Minibinder variants against an ACB domain-containing protein from Ditrysia

Target, an ACB domain-containing protein (possibly a single domain of it): MSLDEQFSKVSTSVRNWKTTPSNDENLALYSLYKQATIGDVNIAEPSGMVENAKFKAWSGRKGISQDDAKKQYIDLAEKLAPKYA

Starting binder: SVREAFIEIVKEAIEVLKDGKDAQARFYALQEEMAEKAKDAEKAARKGDKPAQKLVDIKRKAMRNMQNFIFYDEPAEEVIKALKENLKKLEAQ

Co-folded model of the target and the binder:
């Protein structure tokens, strides 16, 4: 199974977990997902509280390659799955 | 009741998406309220209470739809559609 196929399978699974992660865990997953699918942050810093927290989390991943972000996303999701899946 | 609380939260979530003002912050607050209100139903469901199990299943789907808006940039129109289906199931309980 390719990295792209594994990433897609794992991200779909996360979206269907029986319980939702904490906000910090969701921001960690979100930021790796954005880095994996888009790459470095490409938007201006937003003013909304939740939007800004998401922006700062994504910005914190800057410089991580898309492939490495996919691997890190998969690793994090697998660590969290026993708790939330 | 927990069911009535879920109905009110889902109705408000639909209205937040329709008006669009501060949608992510308001939605974030609603998903936290739903998680808090679900605690008693989750306990009852683990003890085998069938009505609580149905409520927890509907809550799980509604929470995922809210999370998809917040964390996966799902279009508001699709989230409204999904939340309306969750609402129908809650009202049928």
């Amino acid at each position: 199974m390719s990295l792209d196929e594994q990433f897609s399978k794992v991200s779909t699974s996360v979206r269907n977990w029986k319980t939702t992660p904490s906000n910090d865990e969701n921001l960690a997953l979100y930021s790796l997902y954005k880095q994996a699918t888009i790459g470095d942050v490409n938007i201006a810093e937003p003013s909304g509280m939740v939007e800004n927290a998401k922006f700062k989390a994504w910005s914190g991943r800057k410089g991580i390659s898309q492939d490495d972000a996919k691997k890190q996303y998969i690793d994090l999701a697998e660590k969290l799955a026993p708790k939330y899946a | 009741s927990v069911r009535e609380a879920f109905i009110e939260i889902v109705k408000e979530a639909i209205e937040v998406l329709k008006d669009g003002k501060d949608a992510q912050a308001r939605f974030y607050a609603l998903q936290e309220e739903m998680a808090e209100k679900a605690k008693d139903a989750e306990k009852a469901a683990r003890k085998g209470d069938k009505p609580a199990q149905k409520l927890v299943d509907i809550k799980r789907k509604a929470m995922r739809n809210m999370q998809n808006f917040i964390f996966y940039d799902e279009p508001a129109e699709e989230v409204i559609k999904a939340l309306k289906e969750n609402l129908k199931k809650l009202e049928a309980q």

All structures were predicted, and the binding outcomes were computed from them rather than measured.

The first mutant carried Y28V, F71N and Y72R. In the starting binder, which served as the template, Y28 touched target N23 and V50, F71 lay against target N26, L27 and Y30, and Y72 met target R15, Y33 and Y73. Versus the template, the mutant was predicted to bind far worse, and it could not be placed reliably. Losing three aromatic rings probably removed too much packing, though their separate effects were unknown.

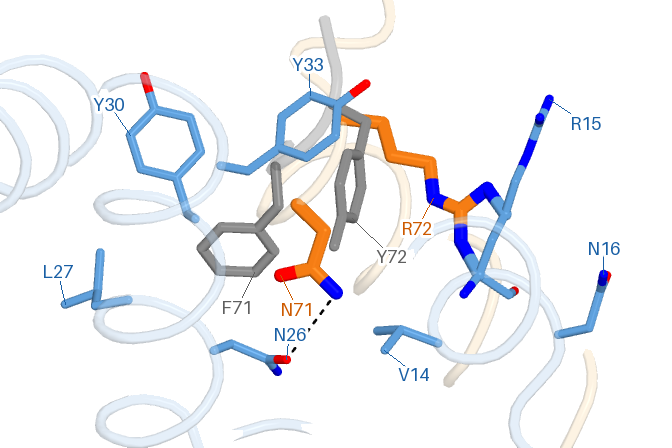
Binder Y72R and F71N near target R15, N26, L27, Y30 and Y33, with old side chains gray, new ones orange and target residues blue. The close-ups each come from a single predicted structure, whose polar contacts are dashed; the discussion ignores those that don't recur across predictions.

D73K changed a binder loop aspartate that formed salt bridges with target K34 and K54. According to the structural model, it decreased binding. No dependable pose emerged, plausibly because the new lysine faced two like charges.

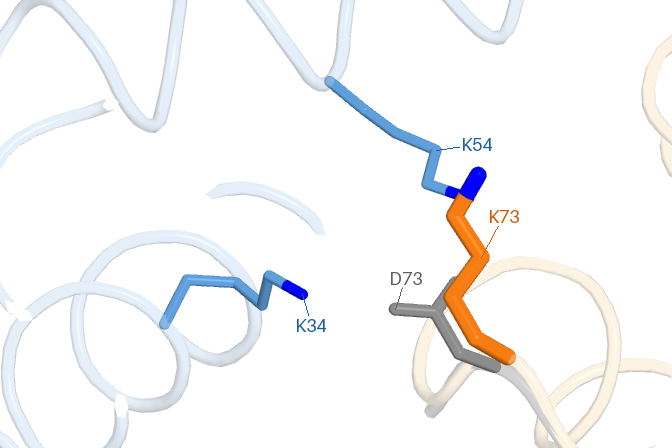
Binder D73K, laid onto the template's pose, beside target K34 and K54.

Q67N shortened a residue in binder helix 3 that rested on target T20 and hydrogen-bonded to target N26. Once it was made, the predicted interaction was strengthened, and this mutant became the template. N67 kept both contacts, while binder Y72 lost those with target Y33 and Y73. The shorter amide may have made the same bond at less cost in flexibility.

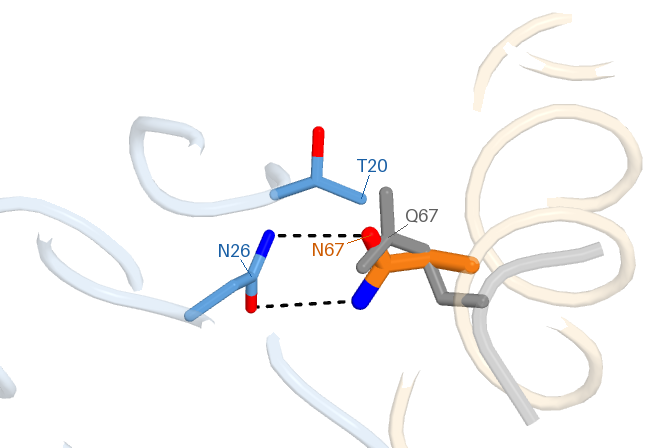
Binder Q67N with target T20 and N26.

Q24V, M63V and R64K came together. Q24, in binder helix 2, touched target V50 and E51 and hydrogen-bonded to target K54; in helix 3, M63 grazed target T20 and R64 lay against target R15 and N16. Our model suggested that the set hindered recognition of the target. K64 touched R15 and T20 and bonded to the target V14 backbone, but V24 lost the K54 bond, and binder N67 switched its bond from target N26 to T20. Either loss could have mattered.

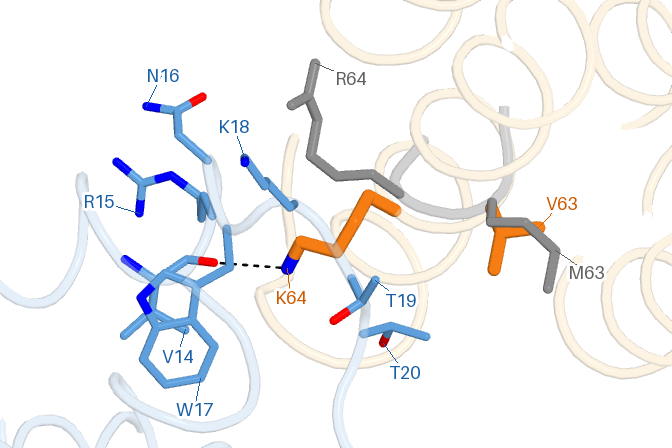
Binder R64K and M63V along target V14 to T20.

R60K replaced an arginine in binder helix 3 that only brushed target K18 and T19. The mutant was predicted to bind about as well as the template and was not kept. K60 settled against T19, and binder N68 gained a bond to the target R15 backbone. This peripheral site seemed to accept either long, basic side chain.

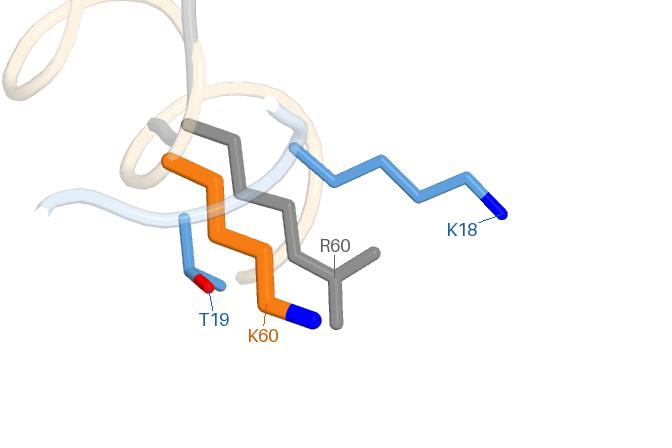
Binder R60K with target K18 and T19.

M63T altered the binder methionine that grazed target T20. In the structural model, it decreased binding. T63 stayed marginal, and although binder F71 and Y72 gained packing, N67 again traded its bond with target N26 for one with T20. A beta-branched residue, generally less suited to a helix, may have disturbed N67 one turn away.

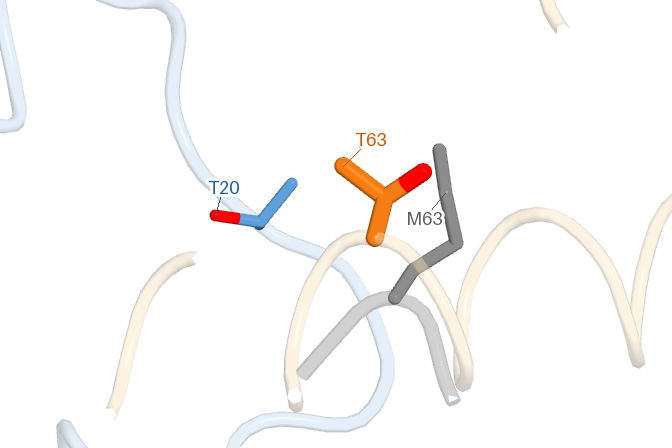
Binder M63T beside target T20.

N68W enlarged a residue in binder helix 3 that scarcely reached target R15. With this mutation, the modelled interaction was strengthened, and W68 joined N67 in the template. The tryptophan packed against R15 and hydrogen-bonded to its backbone, while binder R64 gained a bond to the target N16 backbone. A broad ring lying against arginine was a plausible source of the gain.

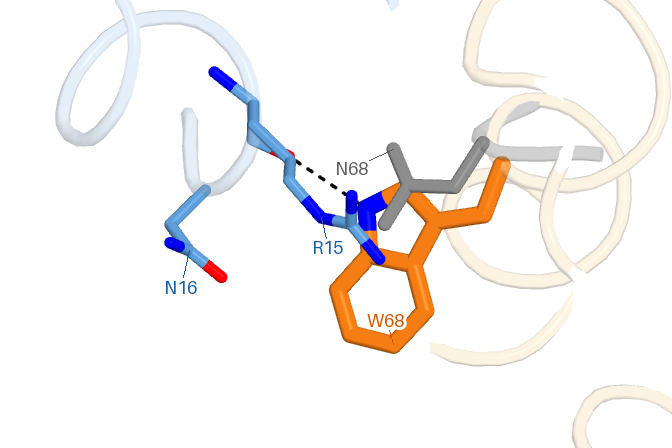
Binder N68W with target R15 and N16.

Y28F removed the hydroxyl from a tyrosine in binder helix 2 that lay against target N23 and V50. Our model suggested that it hindered recognition. F28 kept both contacts, and binder N67 lost its packing on target T20. The hydroxyl had no hydrogen bond to the target in this template, so the local contacts did not explain the result.

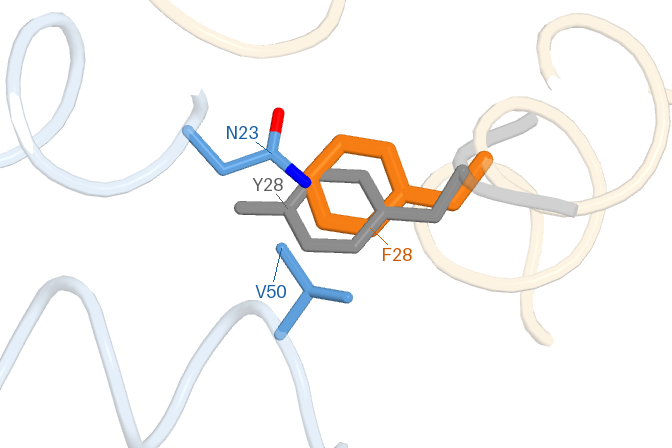
Binder Y28F with target N23 and V50.

The next mutant combined A25T, N67I and I70L. Binder A25 skimmed target M49 and V50, N67 engaged target T20 and N26, and the I70 backbone bonded to target K54. Versus the template, it was expected to bind far worse. T25 and L70 kept the old contacts, but I67 could not hydrogen-bond to N26, and binder R64 lost its bond to target N16. The missing amide at 67 was a likely contributor, though it was not tested alone.

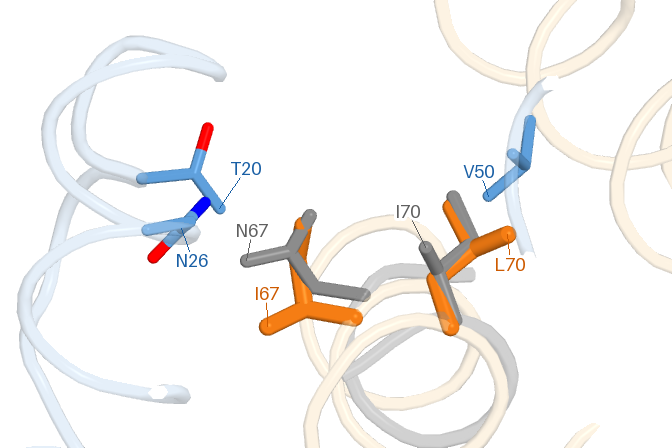
Binder N67I and I70L with target T20, N26 and V50.

D73V removed the binder charge that paired with target K34. According to the structural model, it greatly decreased binding. The mutant had no trustworthy pose, probably because valine offered the lysine no charged partner.

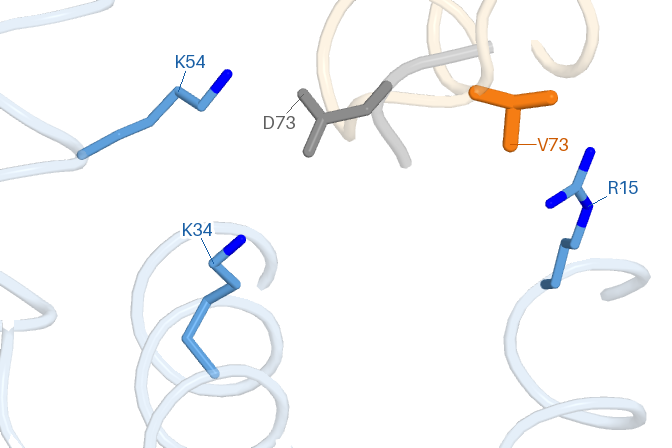
Binder D73V, laid onto the template's pose, near target R15, K34 and K54.

Q24G, M63Q and I70V changed binder residues that met, respectively, target V50, E51 and K54, the edge of target T20, and target K54. Once they were made, the predicted interaction was undermined. Q63 remained marginal and V70 kept the backbone bond, but G24 retained only a faint touch on V50. Glycine, with no side chain and little tendency to form helices, was the likeliest cause, though not an isolated one.

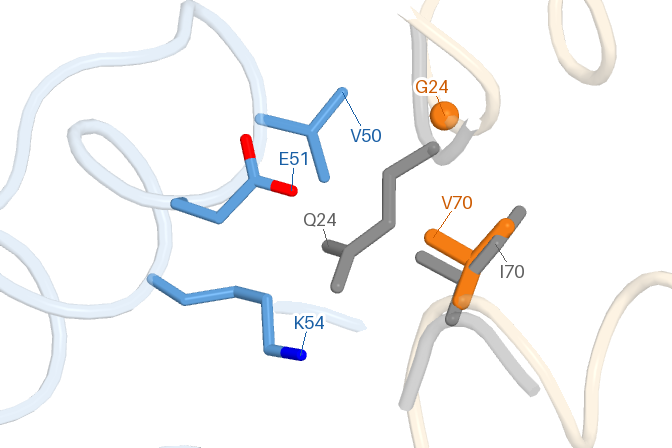
Binder Q24G and I70V with target V50, E51 and K54.

R60P, Y72L and E74P were tried together. Binder R60 rested on target T19, while in the binder loop Y72 packed against target R15 and E74 formed a salt bridge with it. Our model suggested that the set severely hindered recognition, and it gave no reliable complex. The prolines may have distorted helix 3 and the loop, on top of the loss of two partners for R15.

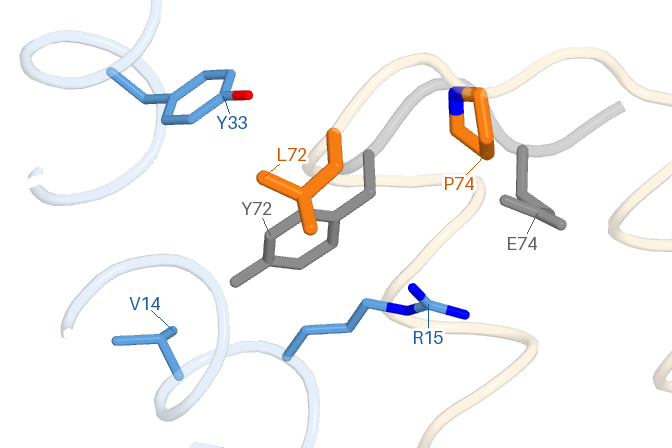
Binder Y72L and E74P with target V14, R15 and Y33.

W68A cut back the binder tryptophan that lay against target R15 and bonded to its backbone. Versus the template, the mutant was predicted to bind far worse. A68 made no lasting contact, and binder R60, N67 and E74 each lost an interaction. Removing the ring seemed to loosen this whole side of the interface.

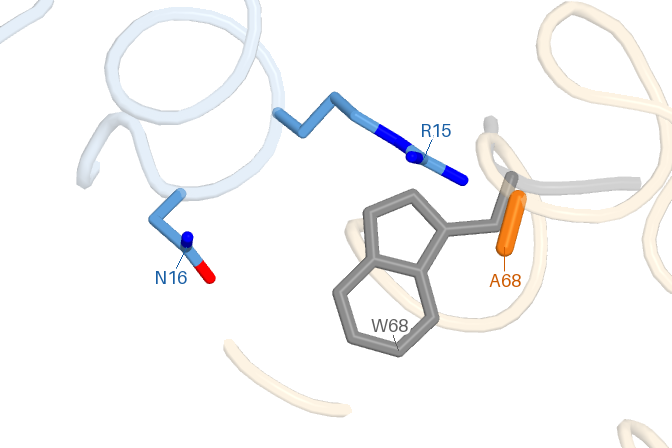
Binder W68A with target R15 and N16.

D73K was tried again, now on the template carrying N67 and W68, where binder D73 paired with target K34. According to the structural model, it sharply decreased binding. Again no pose could be trusted, consistent with repulsion between lysines.

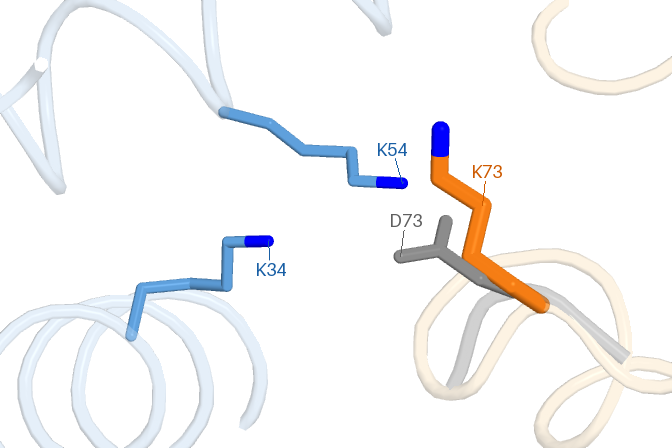
Binder D73K with target K34 and K54.

D73E lengthened the same binder partner of target K34 by one methylene. Once it was made, the computed interaction was greatly strengthened, and E73 entered the template. The salt bridge remained and no contact was added, so the size of the gain was not explained. The longer reach may have improved the geometry of the charge pair.

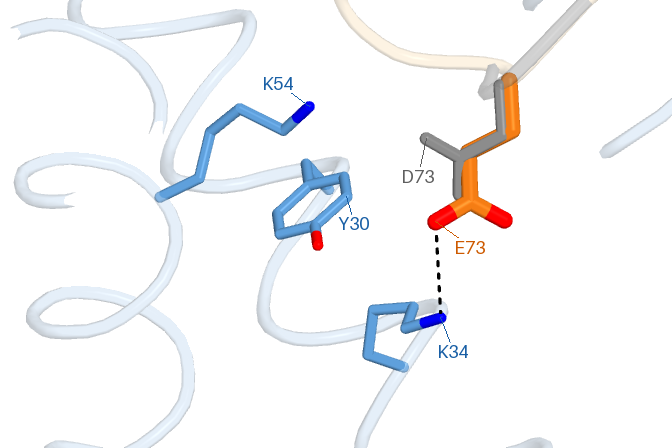
Binder D73E with target Y30, K34 and K54.

W68N restored the starting residue in place of the binder tryptophan, which here hydrogen-bonded to the target R15 backbone. Our model suggested that it strongly hindered recognition. N68 kept that bond, and binder R64 and Y72 gained packing on target R15 and V14, respectively. The ring's bulk may have mattered in this setting, but the contacts did not account for the drop.

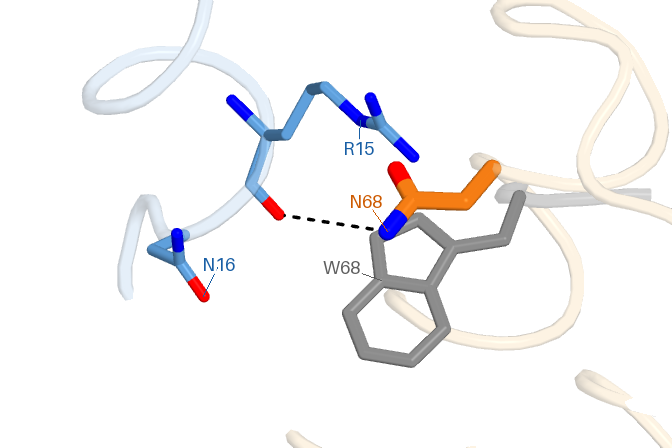
Binder W68N with target R15 and N16.

W68N was then combined with Y28L and Y72H. In the template, Y28 touched target N23 and V50, W68 bonded to the target R15 backbone, and Y72 lay against that arginine. Versus the template, the mutant was predicted to bind better, and it was kept. L28 touched only V50, while N68 and H72 preserved the R15 contacts. Binder E73 gained packing on target Y30 and K34 as binder F71 left Y30. Since W68N alone had fared badly, Y28L, Y72H or both apparently compensated, perhaps because smaller side chains let the binder settle differently.

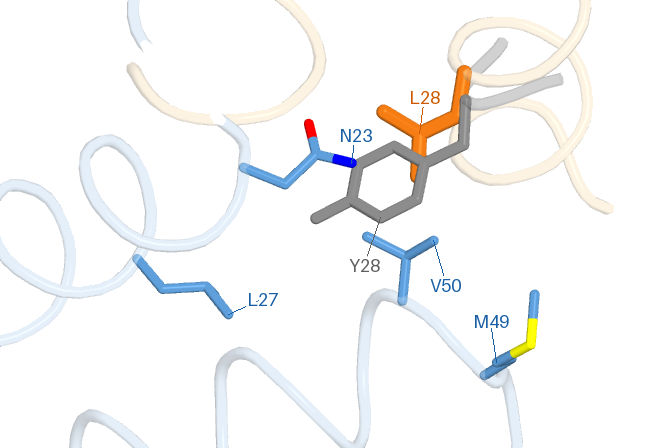
Binder Y28L with target N23, L27, M49 and V50.

That mutant was the best overall and was predicted to bind far better than the start, from which it differed by Y28L, Q67N, Y72H and D73E.

Final binder: SVREAFIEIVKEAIEVLKDGKDAQARFLALQEEMAEKAKDAEKAARKGDKPAQKLVDIKRKAMRNMNNFIFHEEPAEEVIKALKENLKKLEAQ

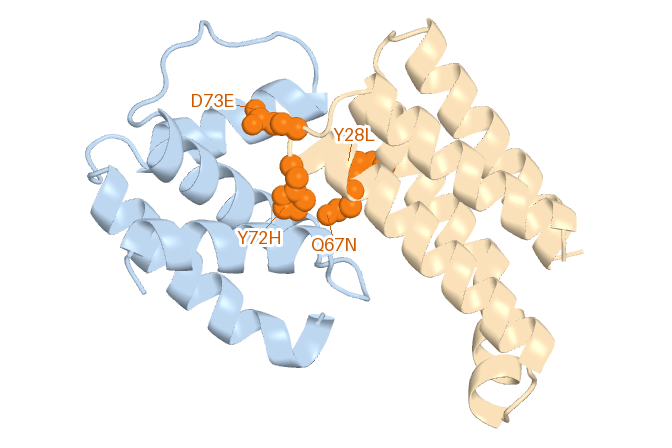
The final complex, with the target pale blue, the binder pale orange and side chains that differ from the start as orange spheres.

The predictions most clearly favored an acid at binder position 73 facing target K34, glutamate above aspartate, and a short amide at 67 bonding to target N26. The best designs also kept Q24 against target V50, E51 and K54, F71 against target N26 and L27, R64 near target N16, and a backbone bond from position 70 to target K54, though none was tested alone. Binder positions 68 and 72 engaged target R15. Tryptophan was favored at 68 while 28 and 72 were tyrosines, but asparagine served alongside H72 and L28, which covered target V50. Position 60 accepted arginine or lysine. The predictions disfavored lysine or valine at 73, alanine at 68, threonine at 63 and phenylalanine at 28, as well as combinations that removed the amide at 24 or 67, introduced prolines, or stripped the rings from 28, 71 and 72 together.